# Tuning a nanobody against a plasmid stabilization protein

The target was a plasmid stabilization system protein from Verrucomicrobiota, or possibly one domain of it. All structures and effects described here came from a structure prediction model, so real binding may differ.

Target sequence: MGGYEVFMHLTVLESVPKSGAQRQRIMNFIRSLREKPDTPGDFLDKDTSLRVRQVKIVGDYAITYWVDAPVKAVMVVDVRLADN

Starting nanobody: QVQLVESGGGSVQAGGSLRLSCAASGRSISTYNVAWFRQAPGKERENVAVIYSVGGYTYYAESVKGRFTISRDNAKNTVYLQMNSLKPEDTAVYYCAANNNPWVNVDGNDPYDYWGQGTQVTVSS

Predicted structure:
Amino acid sequence: MGGYEVFMHLTVLESVPKSGAQRQRIMNFIRSLREKPDTPGDFLDKDTSLRVRQVKIVGDYAITYWVDAPVKAVMVVDVRLADN
Amino acid sequence: QVQLVESGGGSVQAGGSLRLSCAASGRSISTYNVAWFRQAPGKERENVAVIYSVGGYTYYAESVKGRFTISRDNAKNTVYLQMNSLKPEDTAVYYCAANNNPWVNVDGNDPYDYWGQGTQVTVSS
């Protein structure tokens, strides 16, 4: 399986910790989606257009993403504190 | 539309420093992702550094990490590239480029829509 491109919405950059171990863990997970785009999250959700999205818990944070398989891309749309 | 004009290029001895400026007009630079590229004769254009519109997030090519610093001054509508410890292999035309795409490739490898004319940097041994 060839690598995918991974895109982050700019709001994700605002929400990821600016430095430290949690930032590294979050960014490492996001980068891993290049080679493993079908990585399942810990649970699913739906956006307002009913697109099904993966939610993965990494440290204290929930990372929300979905796969655009026709264009071989992963779209990372949200990072927020988990349990909120 | 945003227009970009580079300045600050010139000749310098190896080990020296230069600061390039990318002055924007027509639109505020604060909403753009801004990159510096360079192209040496006979080589492909390469991405040197990026400053994103949010989060203070930056990207640097491995060949310049620790030597170059990209920064933004929104009040002056300008992006800077501070180049320290310059080497002859840094000799190139340096270009400023911008996009306002809300999606950012995690690897820093995004296309850019707006380009300056370039400024020559020459580093002599």

Residues are numbered sequentially along each chain, without an antibody numbering scheme.

The nanobody's CDR3 loop lay along a target strand, with P102, V104 and V106 forming backbone hydrogen bonds to the target's L10, M8 and V6, respectively. Binder W103 covered target F7, M8, H9, M75 and V77. Binder N105 hydrogen-bonded to target E5, and binder D107 formed a salt bridge with target R34. In CDR2, Y52, V54 and Y57 rested against the target's helical residues L10, L13, E14 and R23, while the backbone of G55 hydrogen-bonded to target K18.

Every change was made to the nanobody. Each mutant was built from and compared with the baseline, meaning the best design up to that point.

## 1. S53T and V104L

Predicted affinity fell with S53T and V104L. In CDR2, T53 only grazed target L10, as serine had. In CDR3, L104 kept its backbone bond to target M8 and reached past L10 to L13, while binder Y52 also met L10. The added contact brought no benefit, and this mutant could not separate the two changes.

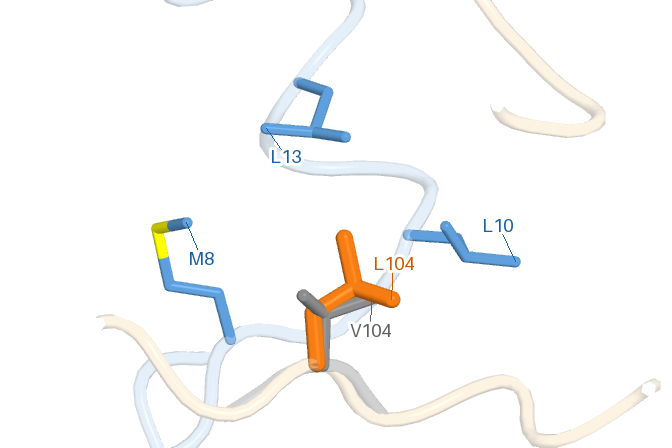
V104L beside target M8, L10 and L13, with the old side chain in gray, the new one in orange and target residues in blue. Throughout, dashed lines are the polar contacts of just the one model drawn; a bond that most other predictions lack is treated as absent in the text.

## 2. Y52K

Y52K was predicted to be severely damaging. The tyrosine had leaned on target L13, but with lysine the model could not place the nanobody reliably. A charged group may be a poor neighbor for that hydrophobic leucine.

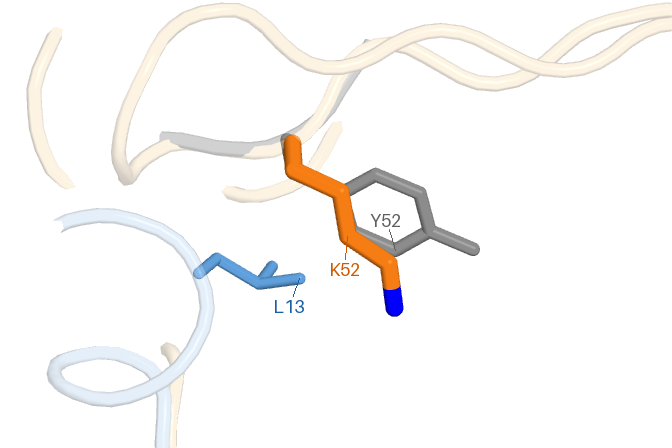
Y52K near target L13, with the mutant overlaid on the baseline's pose.

## 3. W103L and V104T

Together, W103L and V104T were predicted to weaken binding greatly. Leucine still touched target F7, M8 and H9 but fell short of M75 and V77, and binder V106 lost contact with M8. T104 kept valine's contacts, though it brought a polar hydroxyl near target L10. Either the lost coverage or the added polarity could have been costly.

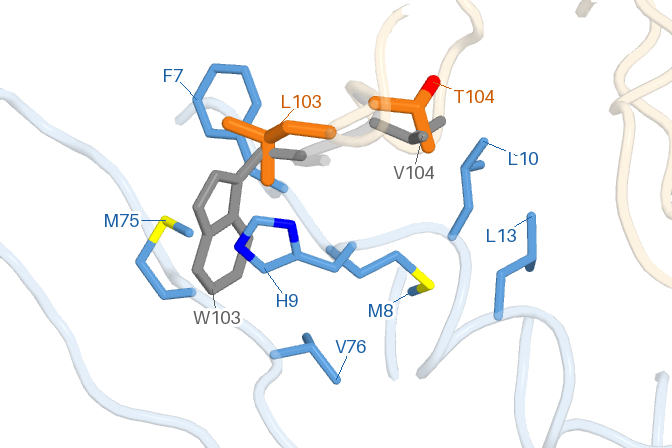
W103L and V104T with target F7, M8, H9, L10, L13, M75 and V76.

## 4. S53Y and V106I

The pairing of S53Y with V106I was predicted to destabilize the complex. Tyrosine pressed against target L10, which serine had hardly reached. Isoleucine retained valine's contacts with target V6, M8, R31 and R34 and added I30. These gains did not explain the decline.

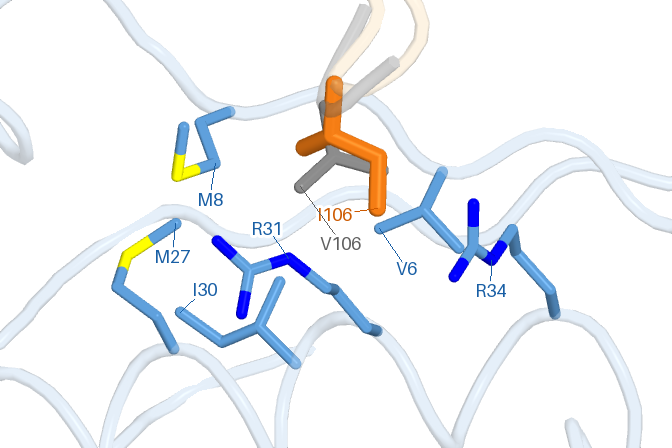
V106I among target V6, M8, M27, I30, R31 and R34.

## 5. N33D and Y57S

With N33D and Y57S, predicted affinity dropped sharply. Position 33, in CDR1, stayed at the fringe of target L10 but now carried a negative charge. Serine at 57 gave up the ring's packing against target L13 and R23, only brushing L13 and K18.

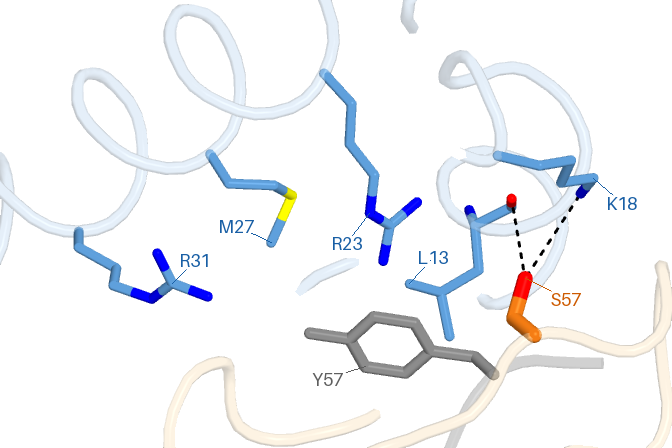
Y57S with target L13, K18, R23, M27 and R31.

## 6. Y57S

Y57S alone was predicted to be tolerated, and the baseline stayed. Serine kept contact with target L13 and lost R23, while binder Y52 gained target L10 and binder V106 gained I30. The ring seemed dispensable, which pointed to N33D as the main problem in the previous mutant.

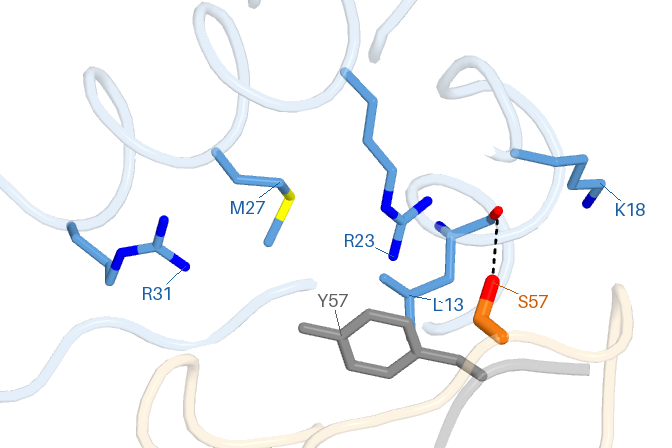
Y57S as a single change, near target L13, K18, R23, M27 and R31.

## 7. G55Q and W103Y

G55Q with W103Y left predicted affinity about level, and neither was kept. Q55 lost glycine's backbone bond to target K18 and only skimmed E14 and K18, while binder P102 slipped off target H9. Tyrosine at 103 covered the same patch as tryptophan, including M75 and V77. An aromatic ring could evidently span what leucine had not.

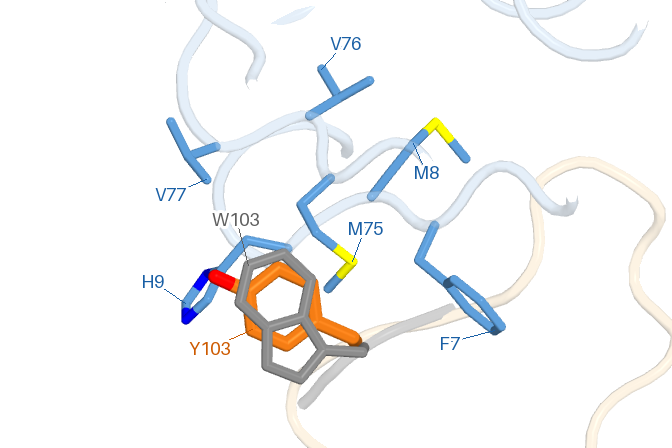
W103Y against target F7, M8, H9, M75, V76 and V77.

## 8. N105G and D107W

N105G plus D107W was predicted to weaken binding. Glycine gave up the hydrogen bond to target E5 and most contact with F7, although binder N109 picked up E5. Tryptophan lay against target R31 and R34 but could not replace aspartate's salt bridge, and binder V106 lost R31. Removing either polar interaction might have mattered.

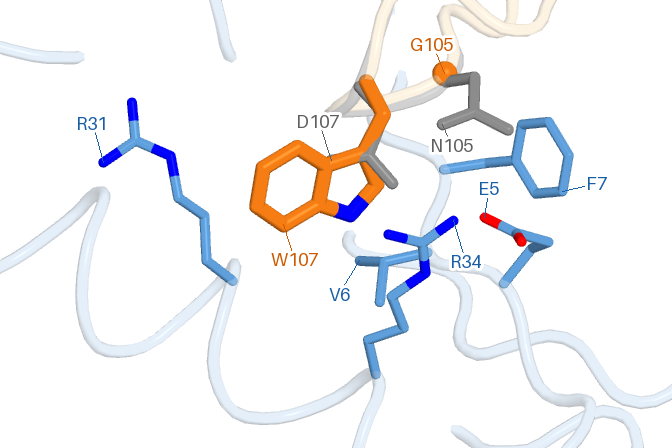
D107W and N105G with target E5, V6, F7, R31 and R34.

## 9. G55W and V104L

Predicted affinity declined when G55W accompanied V104L. Tryptophan traded glycine's backbone bond to target K18 for side-chain contact with it. L104 again extended to target L13, and again the mutant fared worse, though its partner change left the cause open.

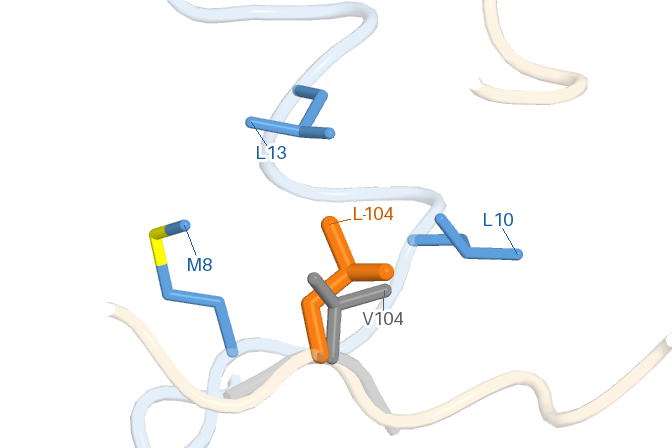
V104L from this double mutant, beside target M8, L10 and L13.

## 10. V104L

On its own, V104L was predicted to be damaging. Leucine held the backbone bond to target M8 and touched L10 and L13, but binder Y57 lost target R23. Valine branches close to the backbone and favors an extended strand, so it may fit this site better. This change could account for both earlier declines that included it.

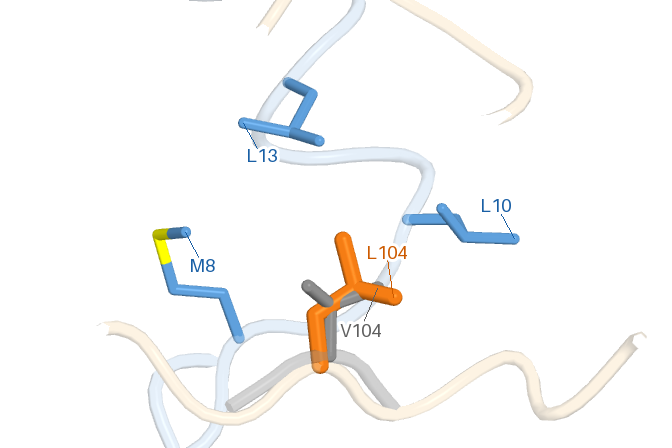
V104L as a single change, beside target M8, L10 and L13.

## 11. N99D and D110S

The CDR3 changes N99D and D110S were predicted to destabilize the complex severely. Position 99 had no consistent target contact before or after. Position 110 lost its faint touch on target F7, and binder V106 lost R31. Such small differences hardly explained the result; moving a charge may have disturbed the loop's own shape.

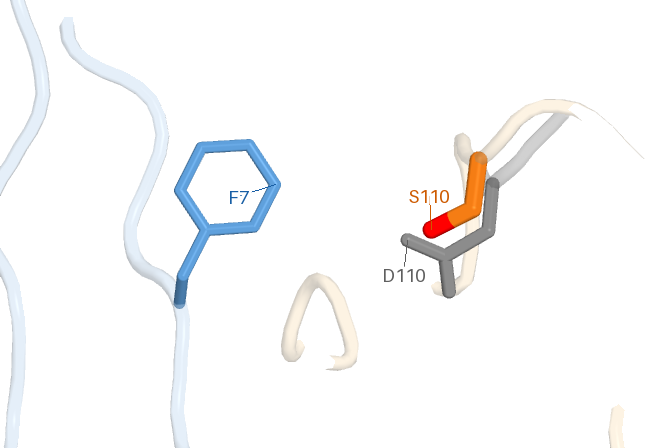
D110S near target F7.

## 12. D110Y

D110Y sent predicted affinity steeply down. Tyrosine settled against target F7, which aspartate had only grazed, and binder Y57 gained contact with target K18 and a hydrogen bond to the L13 backbone. Both replacements of D110 had now fared badly, hinting that aspartate supported the loop in a way target contacts did not reveal.

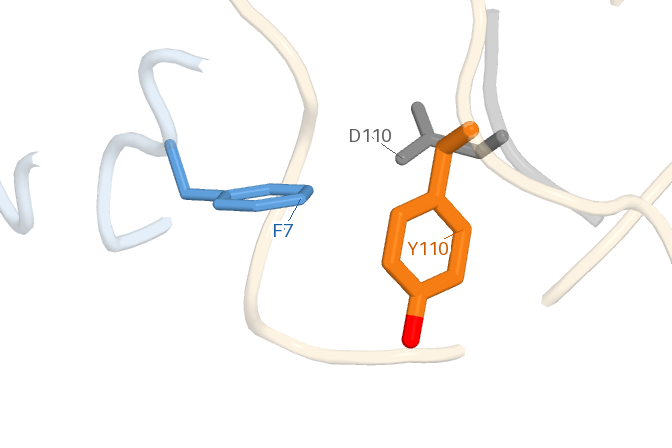
D110Y against target F7.

## 13. N33D and Y57F

Combining N33D with Y57F was predicted to be highly damaging. The model found no dependable arrangement, so new contacts could not be read. Since position 57 had tolerated serine, losing just its hydroxyl seemed the less likely cause. Suspicion again fell on a charge near target L10, although N33D was never tested alone.

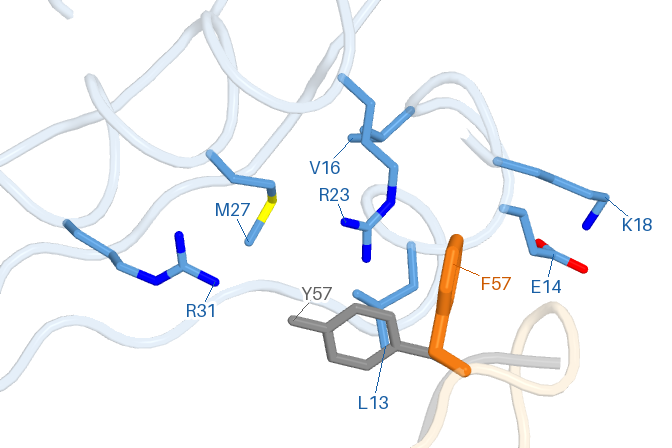
Y57F overlaid on the baseline's pose, with target L13, E14, V16, K18, R23, M27 and R31.

## 14. S53Y and N105Q

S53Y with N105Q lowered predicted affinity. Y53 once more leaned on target L10, and binder V106 gained I30. The longer glutamine kept contact with target F7 but missed asparagine's hydrogen bond to E5. Bulk at 53, the missing bond, or both could have been responsible.

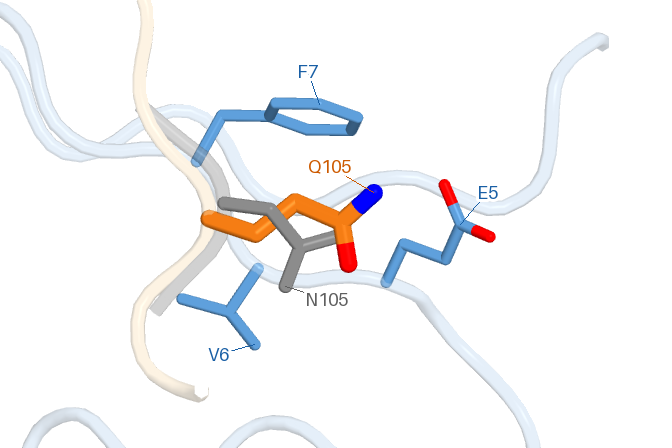
N105Q with target E5, V6 and F7.

## 15. P102V

P102V was predicted to stabilize the complex and became the new baseline. Valine preserved the backbone bond with target L10, and its side chain contacted L10 where proline's had contacted H9. Replacing proline's constrained ring with a strand-friendly residue may have helped CDR3 align with the target.

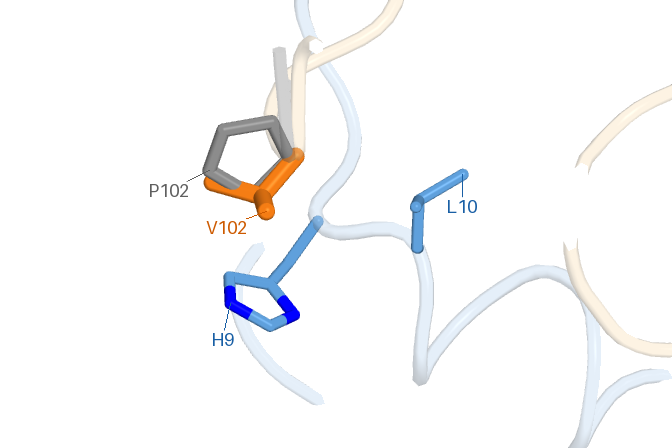
P102V beside target H9 and L10.

## 16. Y52I

Y52I, added to the P102V baseline, was predicted to be neutral and was not retained. Isoleucine met target L13 as tyrosine had, while binder Y57 lost R23. A smaller uncharged side chain apparently sufficed here.

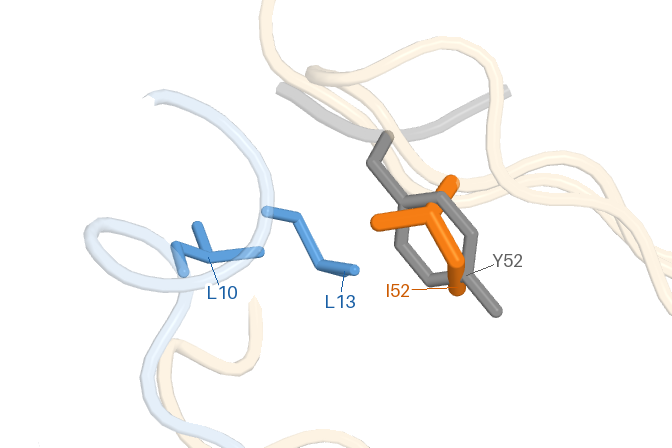
Y52I near target L10 and L13.

## 17. V102T and V106D

Predicted affinity plunged with V102T and V106D. Both kept their backbone bonds, but threonine lost valine's side-chain contact with target L10. Aspartate gained a salt bridge to target R34 while giving up M8, I30 and R31, and binder D107 lost its packing against R34. The new charge pair probably could not repay the lost hydrophobic contact, though neither change was isolated.

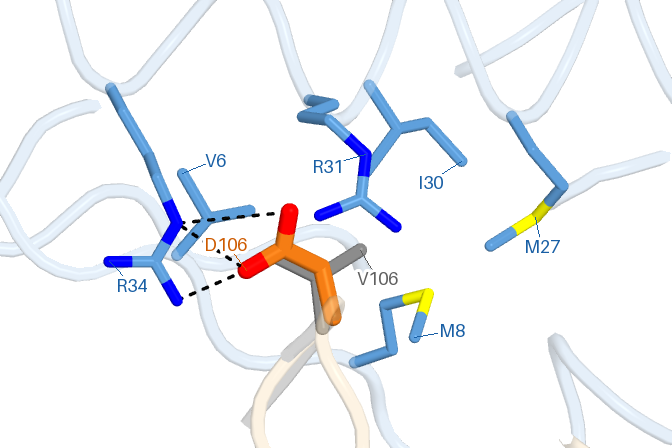
V106D among target V6, M8, M27, I30, R31 and R34.

## 18. Y52T and V106I

Y52T together with V106I was predicted to strengthen binding, and both joined P102V in the baseline. Threonine maintained contact with target L13. Isoleucine kept the backbone bond to target V6 and touched R34 in place of I30. Nearby, binder G55 gained a backbone bond to target R23, binder Y57 shifted from R23 to M8, and binder V104 lost its packing against M8. A smaller residue at 52 may have let CDR2 resettle, but the credit belonged to the pair.

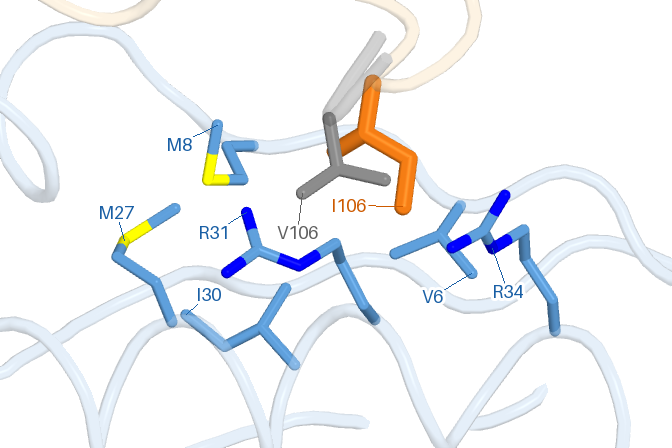
V106I from this double mutant, with target V6, M8, M27, I30, R31 and R34.

## 19. S53L

S53L was predicted to weaken binding drastically. Leucine pushed against target L10, and binder V104 lost L10 while gaining L13. New contacts from binder V102 to L10 and binder I106 to I30 did not compensate. Every mutant that enlarged position 53 had fared worse, suggesting little spare room around L10.

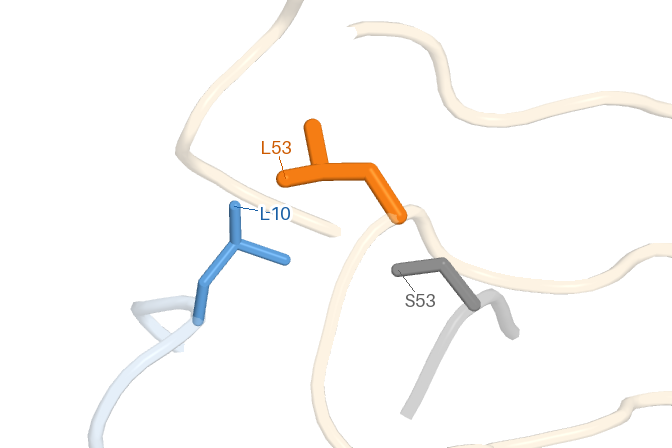
S53L against target L10.

## What this target wants from a binder

The best design carried Y52T, P102V and V106I. It had a confidently modelled interface and higher predicted affinity than the start.

Final nanobody: QVQLVESGGGSVQAGGSLRLSCAASGRSISTYNVAWFRQAPGKERENVAVITSVGGYTYYAESVKGRFTISRDNAKNTVYLQMNSLKPEDTAVYYCAANNNVWVNIDGNDPYDYWGQGTQVTVSS

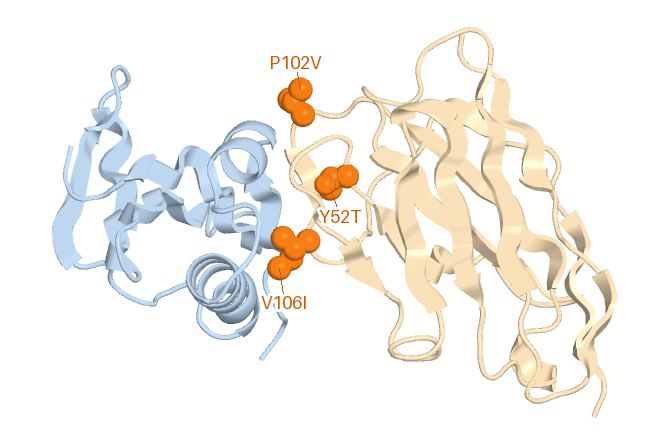
The final complex, with the target in pale blue, the binder in pale orange and side chains that differ from the start as orange spheres.

The predictions favor a CDR3 that pairs its backbone with target V6, M8 and L10, using branched hydrophobic residues: valine at binder positions 102 and 104, and isoleucine or valine at 106. Position 103 appears to need an aromatic ring that reaches target M75 and V77. Alongside these, the predictions support keeping binder N105 for target E5 and binder D107 for target R34.

In CDR2, they favor an uncharged residue at 52 against target L13 and a small serine at 53, while 57 is more forgiving. They argue against lysine at 52, leucine at 104, replacing D110 and, less directly, aspartate at 33 or 106. Extra contact alone was a poor guide, especially where it crowded target L10.